Scientist: The target is a NadR/Ttd14 AAA domain-containing protein from Alphaproteobacteria.

Target sequence: MDTAPHHHPHRIGITGSAGVGKTTLAEALGGRLDLPVMAEAMRPLLEAGFDLHTLTREGHRALIRAQADALVRAMAQADGGFVTDRTPLDFAAHWLSNGFGVDDPAATEALLARAVAAMADYSAVLLLPWGCIPLEDDGVRFPNPWMQLHFQELVAGLCRRWVDPARLVIVPDRAMAPEARLDWVLRRLGPG

Starting binder: MSRRVNDAFYQYEAPILVAALSQQFPGISKERIEEEVDEVFDKYGDDEDAEEIAKEVMKRLKQ

Computed backbone of the complex, before any changes:
């Protein structure tokens, strides 16, 4: 993979379970690299009082699709580099972790194929570790370490299977302060 | 100004807001929800973070 930054602006996707520091790292990278950040769209809704208990299984599938569609479209329309707080594969992992692959195999195949295709647009995919940062209650989601582990193993598996190893950056499985993590990532990305 | 999001990022979030709010307010048409999201983005999108945008849309939909 040619990673020369002069003709290939950074397009960075950050993936991993809820609560592992994706948003913090995304904002830090965006600021340091002067890149727009495509933020997690559900957090503001949850903080504004959107009631998750209103979701039926079909509503949940529709919302996952809407998020994946919006992200893929935003990536396709971008003129330059960017950072995304989550990736299209995160939504495929949410879909699978909720058992929707059993419910609708054809829709699953379609969602996954589109997500995998979109992952090629990233110059780097940063997979954050789970289990090295204390589980935090972010006020909008119930912390459940076993759901987080389930999601983590799904998204890591999808990344290892379908993201080019040259672009997949496995962030070390150890506790790091946010600034140390940012510095580690920047050294791995090279000049922009 | 971590809460400030330019119009391109609000275009990214708008379909998600519509999808979520359609679930929470099933008696309100998608078109009505889209209109409120557009109006609130037009009025507040340069100055308020996404949480404040969502709060305002939900407030208007409850009226």
């Amino acid at each position: 993979m040619d990673t020369a930054p002069h003709h290939h602006p950074h397009r960075i996707g950050i993936t991993g379970s809820a609560g592992v520091g994706k948003t913090t790292l995304a904002e830090a990278l965006g600021g340091r690299l002067d890149l727009p950040v495509m933020a997690e769209a559900m957090r503001p809704l949850l903080e504004a009082g959107f009631d998750l208990h209103t979701l039926t299984r079909e509503g949940h599938r529709a919302l996952i699709r809407a998020q994946a569609d919006a992200l893929v479209r935003a990536m396709a329309q971008a003129d330059g580099g960017f950072v995304t707080d989550r990736t299209p594969l995160d939504f495929a992992a949410h879909w699978l972790s909720n058992g929707f692959g059993v419910d609708d195999p054809a829709a699953t195949e379609a969602l996954l194929a589109r997500a995998v295709a979109a992952m090629a647009d990233y110059s780097a995919v940063l997979l954050l570790p789970w289990g090295c940062i204390p589980l935090e209650d972010d006020g909008v989601r119930f912390p459940n370490p076993w759901m987080q582990l389930h999601f983590q193993e799904l998204v890591a598996g999808l990344c290892r299977r379908w993201v080019d190893p040259a672009r997949l950056v496995i962030v070390p499985d150890r506790a790091m302060a946010p600034e140390a993590r940012l510095d580690w990532v920047l050294r791995r990305l090279g000049p922009g | 100004m971590s809460r400030r999001v330019n119009d391109a990022f609000y275009q990214y979030e708008a379909p998600i807001l519509v999808a979520a709010l359609s679930q929470q307010f099933p008696g309100i048409s998608k078109e009505r929800i889209e209109e409120e999201v557009d109006e609130v983005f037009d009025k507040y999108g340069d100055d308020e973070d996404a949480e404040e945008i969502a709060k305002e849309v939900m407030k208007r939909l409850k009226q």

All structures and binding effects here are computed estimates, with no experimental test behind them.

What does E13V do in the binder's first helix?

Colleague: Predicted binding is about the same, so the starting design remains the running best. Glu13 rests against target Ala41, whereas valine finds no lasting partner. That suggests the glutamate's contact contributes little.

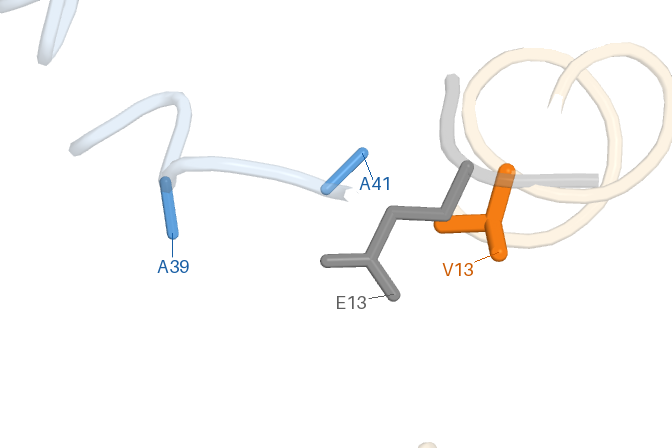
E13V near target Ala39 and Ala41, with the old side chain gray, the new one orange and target residues blue. Dashes in these pictures mark polar contacts in a single prediction; the description keeps to bonds found in a majority of the models.

Scientist: What about K55R, in the third helix?

Colleague: The variant is level by the score, and Lys55 stays. Both side chains touch target Ala48, and arginine adds a hydrogen bond to the backbone of target Glu47. That bond may only repay the cost of displacing water.

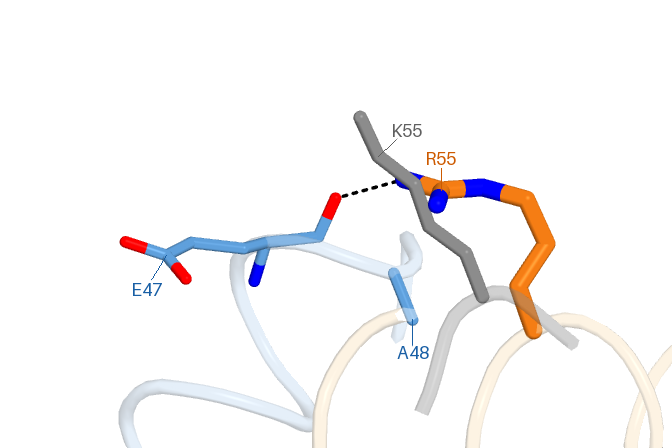
K55R beside target Glu47 and Ala48.

Scientist: And A54I, next door?

Colleague: It is predicted to improve binding and enters the running best. Alanine reaches only target Leu45, while isoleucine spans Pro44, Leu45 and Ala48. The larger hydrophobic side chain probably fills space along this target helix, outweighing binder Glu51's lost contact with Pro44.

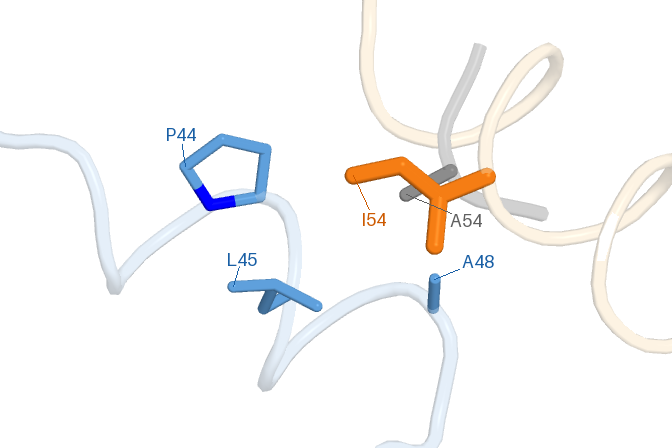
A54I with target Pro44, Leu45 and Ala48.

Scientist: How does E51Y with I54M fare?

Colleague: That variant is a poorer predicted binder and is dropped. Tyrosine keeps Glu51's contacts with target Glu47 and Ala48 while removing a negative charge near Glu47. Methionine, however, loses isoleucine's contact with Ala48, and binder Ala20 parts from target Leu45. Looser packing may be responsible, though the edits aren't separated.

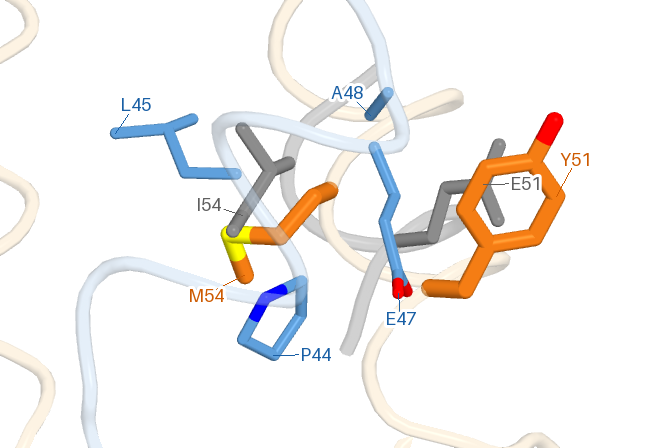
E51Y and I54M with target Pro44, Leu45, Glu47 and Ala48.

Scientist: What happens with Q23L, late in the first helix?

Colleague: The variant is expected to be a stronger binder, so Leu23 is carried forward. Glutamine and leucine both lie against target Leu55 and Gly59, but leucine plausibly suits that nonpolar patch better than an amide does. The gain comes despite binder Gln24 losing a hydrogen bond to the backbone of target Asp51.

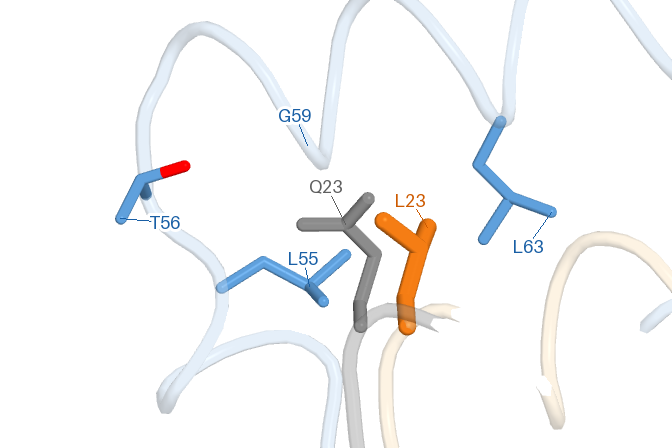
Q23L among target Leu55, Thr56, Gly59 and Leu63.

Scientist: And E51Y together with M58H?

Colleague: They are predicted to impair binding greatly, and neither is kept. Tyr51 still meets target Glu47 but trades Ala48 for Pro44. Met58 lies against target Ala48 and Phe50, whereas the more polar histidine only grazes Ala48. Binder Glu13 also leaves target Ala41. Losing methionine's hydrophobic packing is a plausible cause, but tyrosine may share the blame.

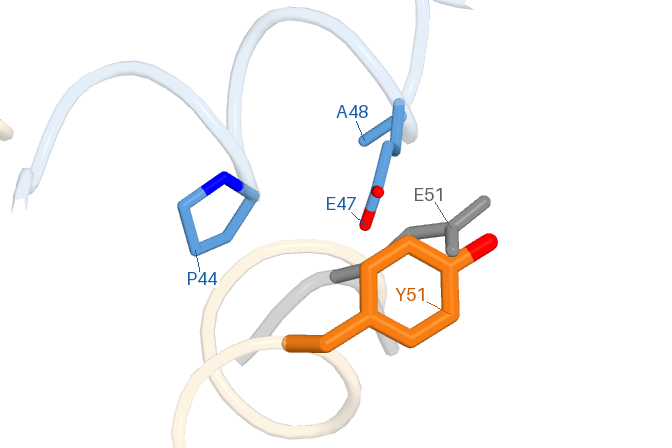
E51Y beside target Pro44, Glu47 and Ala48.

Scientist: What of E51M with I54V?

Colleague: Predicted binding hardly moves, and the running best stands. Met51 retains the contacts with target Glu47 and Ala48, and Val54 those with Pro44, Leu45 and Ala48, while binder Glu13 loses target Ala41. Removing the like charge beside Glu47 brings no net benefit, although the smaller valine could mask one.

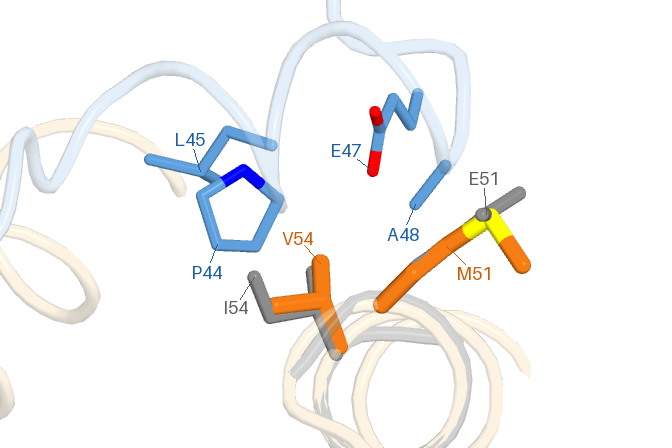
I54V and E51M with target Pro44, Leu45, Glu47 and Ala48.

Scientist: How about K55W and M58L in that same helix?

Colleague: This variant is far inferior by the score and is set aside. Tryptophan touches target Ala48, just as lysine does. Leucine gives up Met58's contact with target Phe50 and scarcely reaches Ala48. Since leucine is also hydrophobic, methionine's length and flexibility may be what matter, though again the edits come paired.

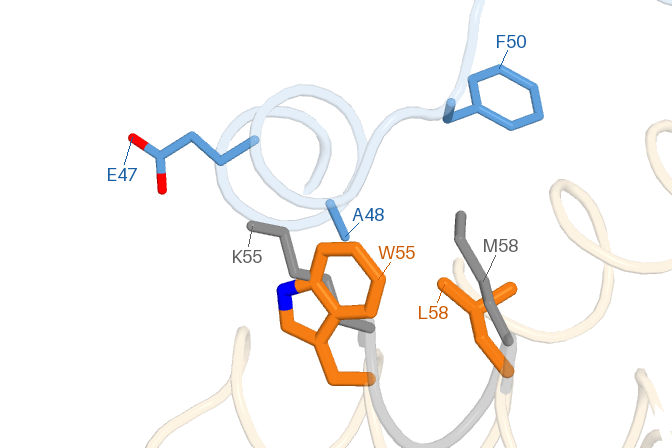
K55W and M58L near target Glu47, Ala48 and Phe50.

Scientist: Back in the first helix, what do E13L and I16V do?

Colleague: They give a better predicted binder, which becomes the running best. Leu13 keeps glutamate's contact with target Ala41, without the charge. Val16 holds target Ala41 and Gln67 but lets go of Ala70. Binder Ala8 gains target Pro36 and Met38, and binder Phe9 also gains Met38, while binder Tyr12 and Met58 lose target Ala74 and Phe50, respectively. The helix may settle more snugly against the target loop, but neither edit can be credited alone.

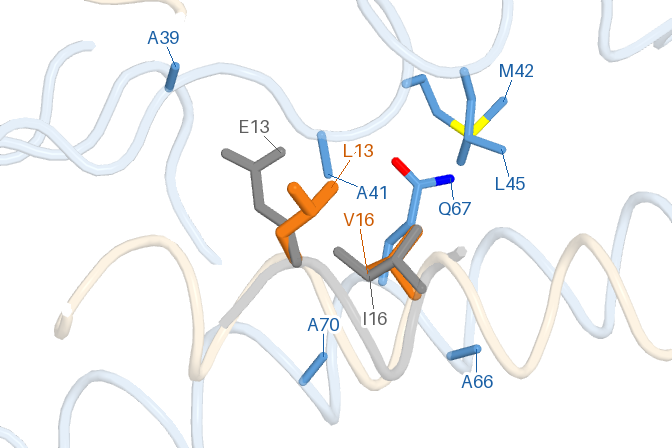
I16V and E13L with target Ala39, Ala41, Met42, Leu45, Ala66, Gln67 and Ala70.

Scientist: And N6M with A20L?

Colleague: The variant is expected to be a much weaker binder and is discarded. Asn6, in a binder loop, hydrogen-bonds to the backbone of target Val37, while methionine makes no persistent contact. Leu20 meets the same target residues as alanine: Leu45, Phe50 and Leu63. Binder Leu21 and Met58 gain Phe50, but the new contacts of binder Ala8 and Phe9 disappear. A lost anchor, extra bulk or both may tilt the helix.

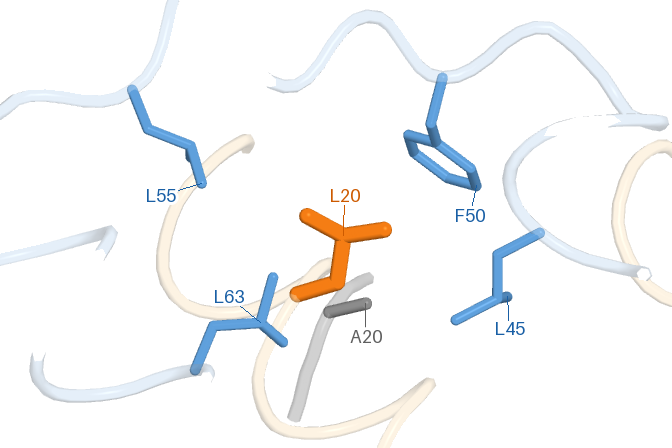
A20L among target Leu45, Phe50, Leu55 and Leu63.

Scientist: What does F9Y do, early in the first helix?

Colleague: It is roughly even by the score, so Phe9 remains. Both rings contact target Met38 and Ala39. Tyrosine loses target Ala41 but hydrogen-bonds to the backbone of Glu40, apparently a fair exchange.

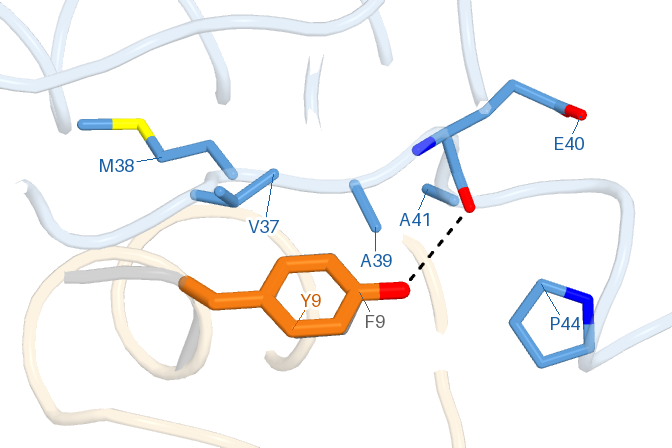
F9Y beside target Val37 through Ala41, and Pro44.

Scientist: What about L17A with E48L?

Colleague: The pair is predicted to improve binding and joins the running best. Ala17 still touches target Leu45, binder Leu21 now reaches it too, and binder Val16 gains target Met42. Binder Met58 regains target Phe50. A smaller residue at 17 may let its neighbors approach. Binder position 48, in a loop, has no stable target contact before or after, so contacts can't explain any share it has.

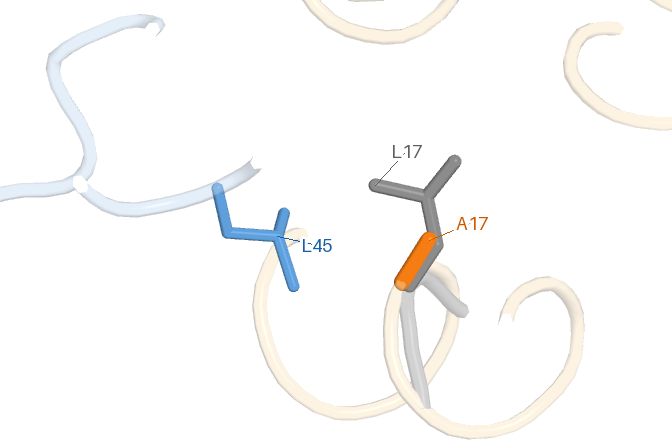
L17A next to target Leu45.

Scientist: And P15V in the first helix with I54V in the third?

Colleague: That is a poorer predicted binder, so both edits are left behind. Val15 touches target Ala70 as proline does, and Val54 keeps target Leu45 and Ala48. The losses lie elsewhere: binder Gln11, Glu51 and Met58 separate from target Ala74, Ala48 and Phe50, respectively. Since I54V is tolerated alongside E51M, proline's influence on helix shape may matter, but that comparison involves a different background.

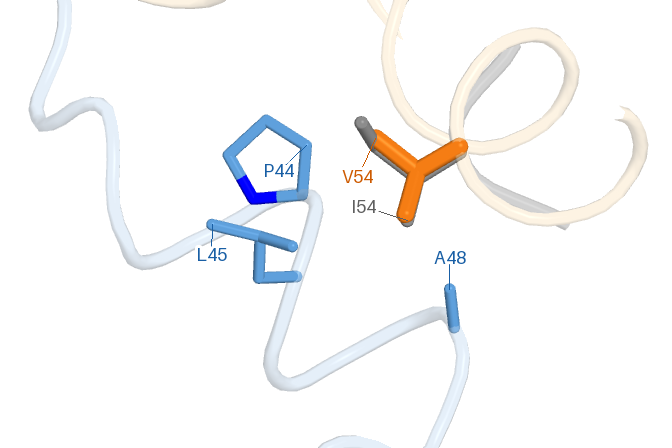
I54V with target Pro44, Leu45 and Ala48.

Scientist: How does F9I compare?

Colleague: It is inferior by the score, and Phe9 is retained. The ring lies along target Met38, Ala39, Glu40 and Ala41, whereas isoleucine merely brushes Val37. Binder Asn6 loses its hydrogen bond, and binder Ala8 loses target Pro36 and Met38. With tyrosine tolerated, this loop seems to favor a broad aromatic face.

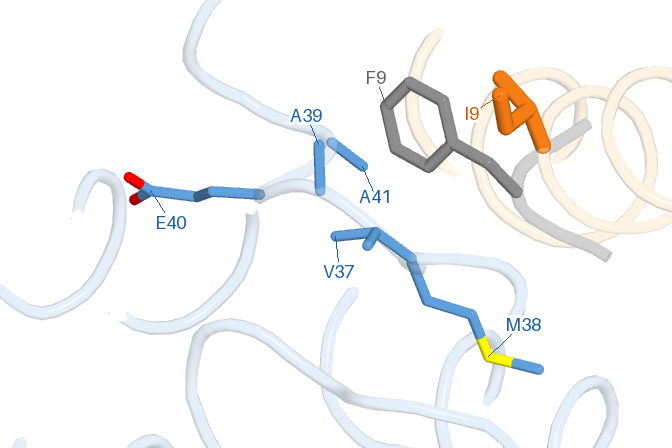
F9I beside target Val37 through Ala41.

Scientist: What comes of Q11I with L13Y, both in the first helix?

Colleague: They are predicted to impair binding severely and aren't adopted. Ile11 adds target Arg73 and Gln77 to glutamine's contact with Ala74, and Tyr13 adds target Pro44 to leucine's Ala41. Binder Tyr12 and Glu51 gain contacts too, including a hydrogen bond from Tyr12 to the backbone of target Ala39. Yet binder Asn6 loses its bond to target Val37, and binder Ala8 leaves Pro36 and Met38. That hold on the target loop seems worth more than the additions.

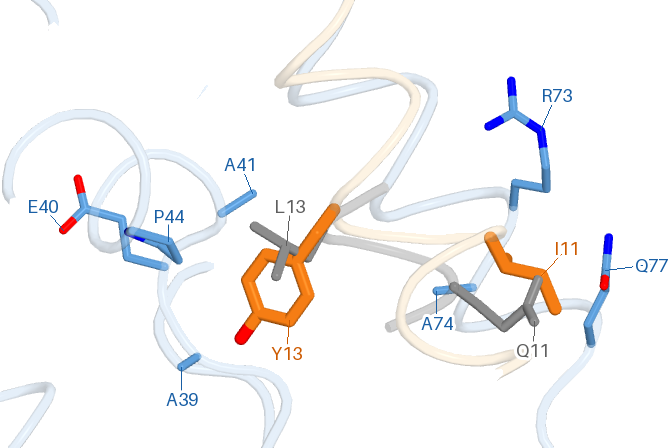
Q11I and L13Y with target Ala39 through Ala41, Pro44, Arg73, Ala74 and Gln77.

Scientist: And Q11N alone?

Colleague: Expected binding is essentially unchanged, so Gln11 stays. Asparagine keeps the contact with target Ala74 and adds a hydrogen bond to Gln77, perhaps no better than the bonds these amides make with water.

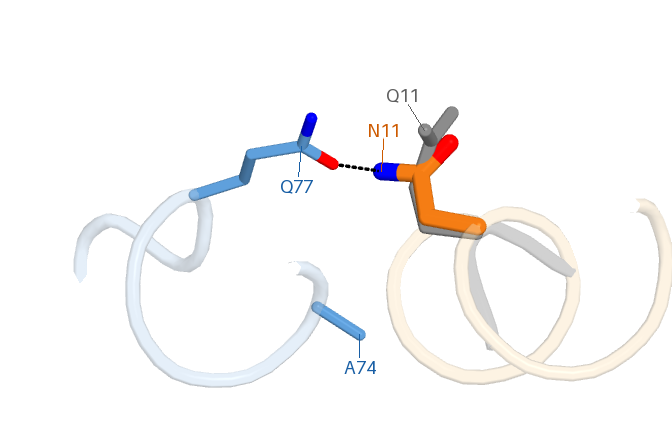
Q11N near target Ala74 and Gln77.

Scientist: What does F9Y do now that Ala17 and Leu48 are in the binder?

Colleague: Again it is comparable by the score and isn't kept. Tyrosine holds target Met38 and Ala39, exchanging packing against Glu40 and Ala41 for a hydrogen bond to Glu40's backbone. Binder Ala8, Ala17 and Met58 lose target Pro36, Leu45 and Phe50, respectively, which may offset any benefit.

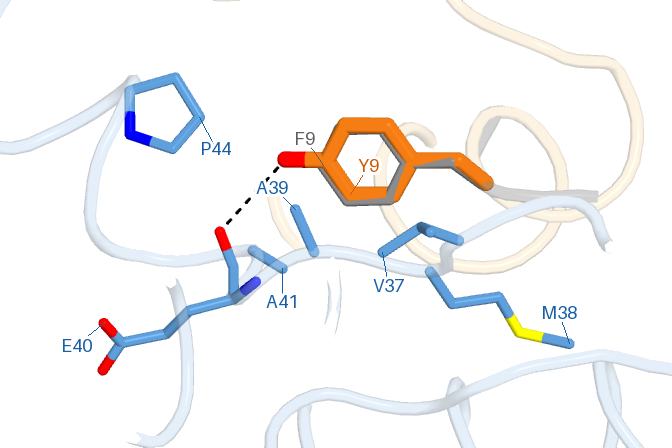
F9Y with target Val37 through Ala41, and Pro44.

Scientist: Which design is best overall?

Colleague: The one carrying E13L, I16V, L17A, Q23L, E48L and A54I. It is a far better predicted binder than the start, and its interface is modeled with confidence.

Final binder: MSRRVNDAFYQYLAPVAVAALSLQFPGISKERIEEEVDEVFDKYGDDLDAEEIIKEVMKRLKQ

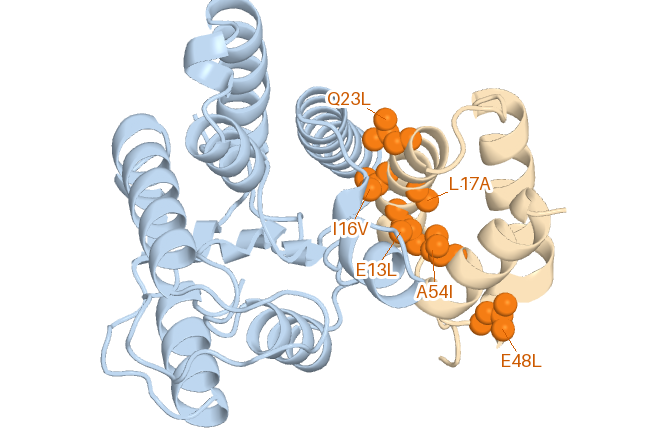
The final complex, with the target pale blue, the binder pale orange and side chains that differ from the start as orange spheres.

Scientist: So what does this target want from a binder?

Colleague: The predictions favor a closely fitted, mostly nonpolar face. Along the target loop from Pro36 to Ala41, they favor binder Asn6's hydrogen bond, Ala8's close packing and an aromatic ring at 9, with Tyr12 bridging to target Ala70 and Leu71. Farther along, they favor binder Leu13 with Val16, and small residues at 17 and 20 against target Leu45, though that evidence comes from paired edits. Single edits support leucine at 23 against target Leu55 and isoleucine at 54 against target Leu45 and Ala48. Methionine appears to suit 58, where it can reach target Phe50.

The predictions disfavor trading the ring at 9 for isoleucine, combinations that replace Met58 or Pro15, and added bulk that comes at the expense of the loop contacts. Extra hydrogen bonds from binder positions 9, 11 or 55 bring no clear predicted gain.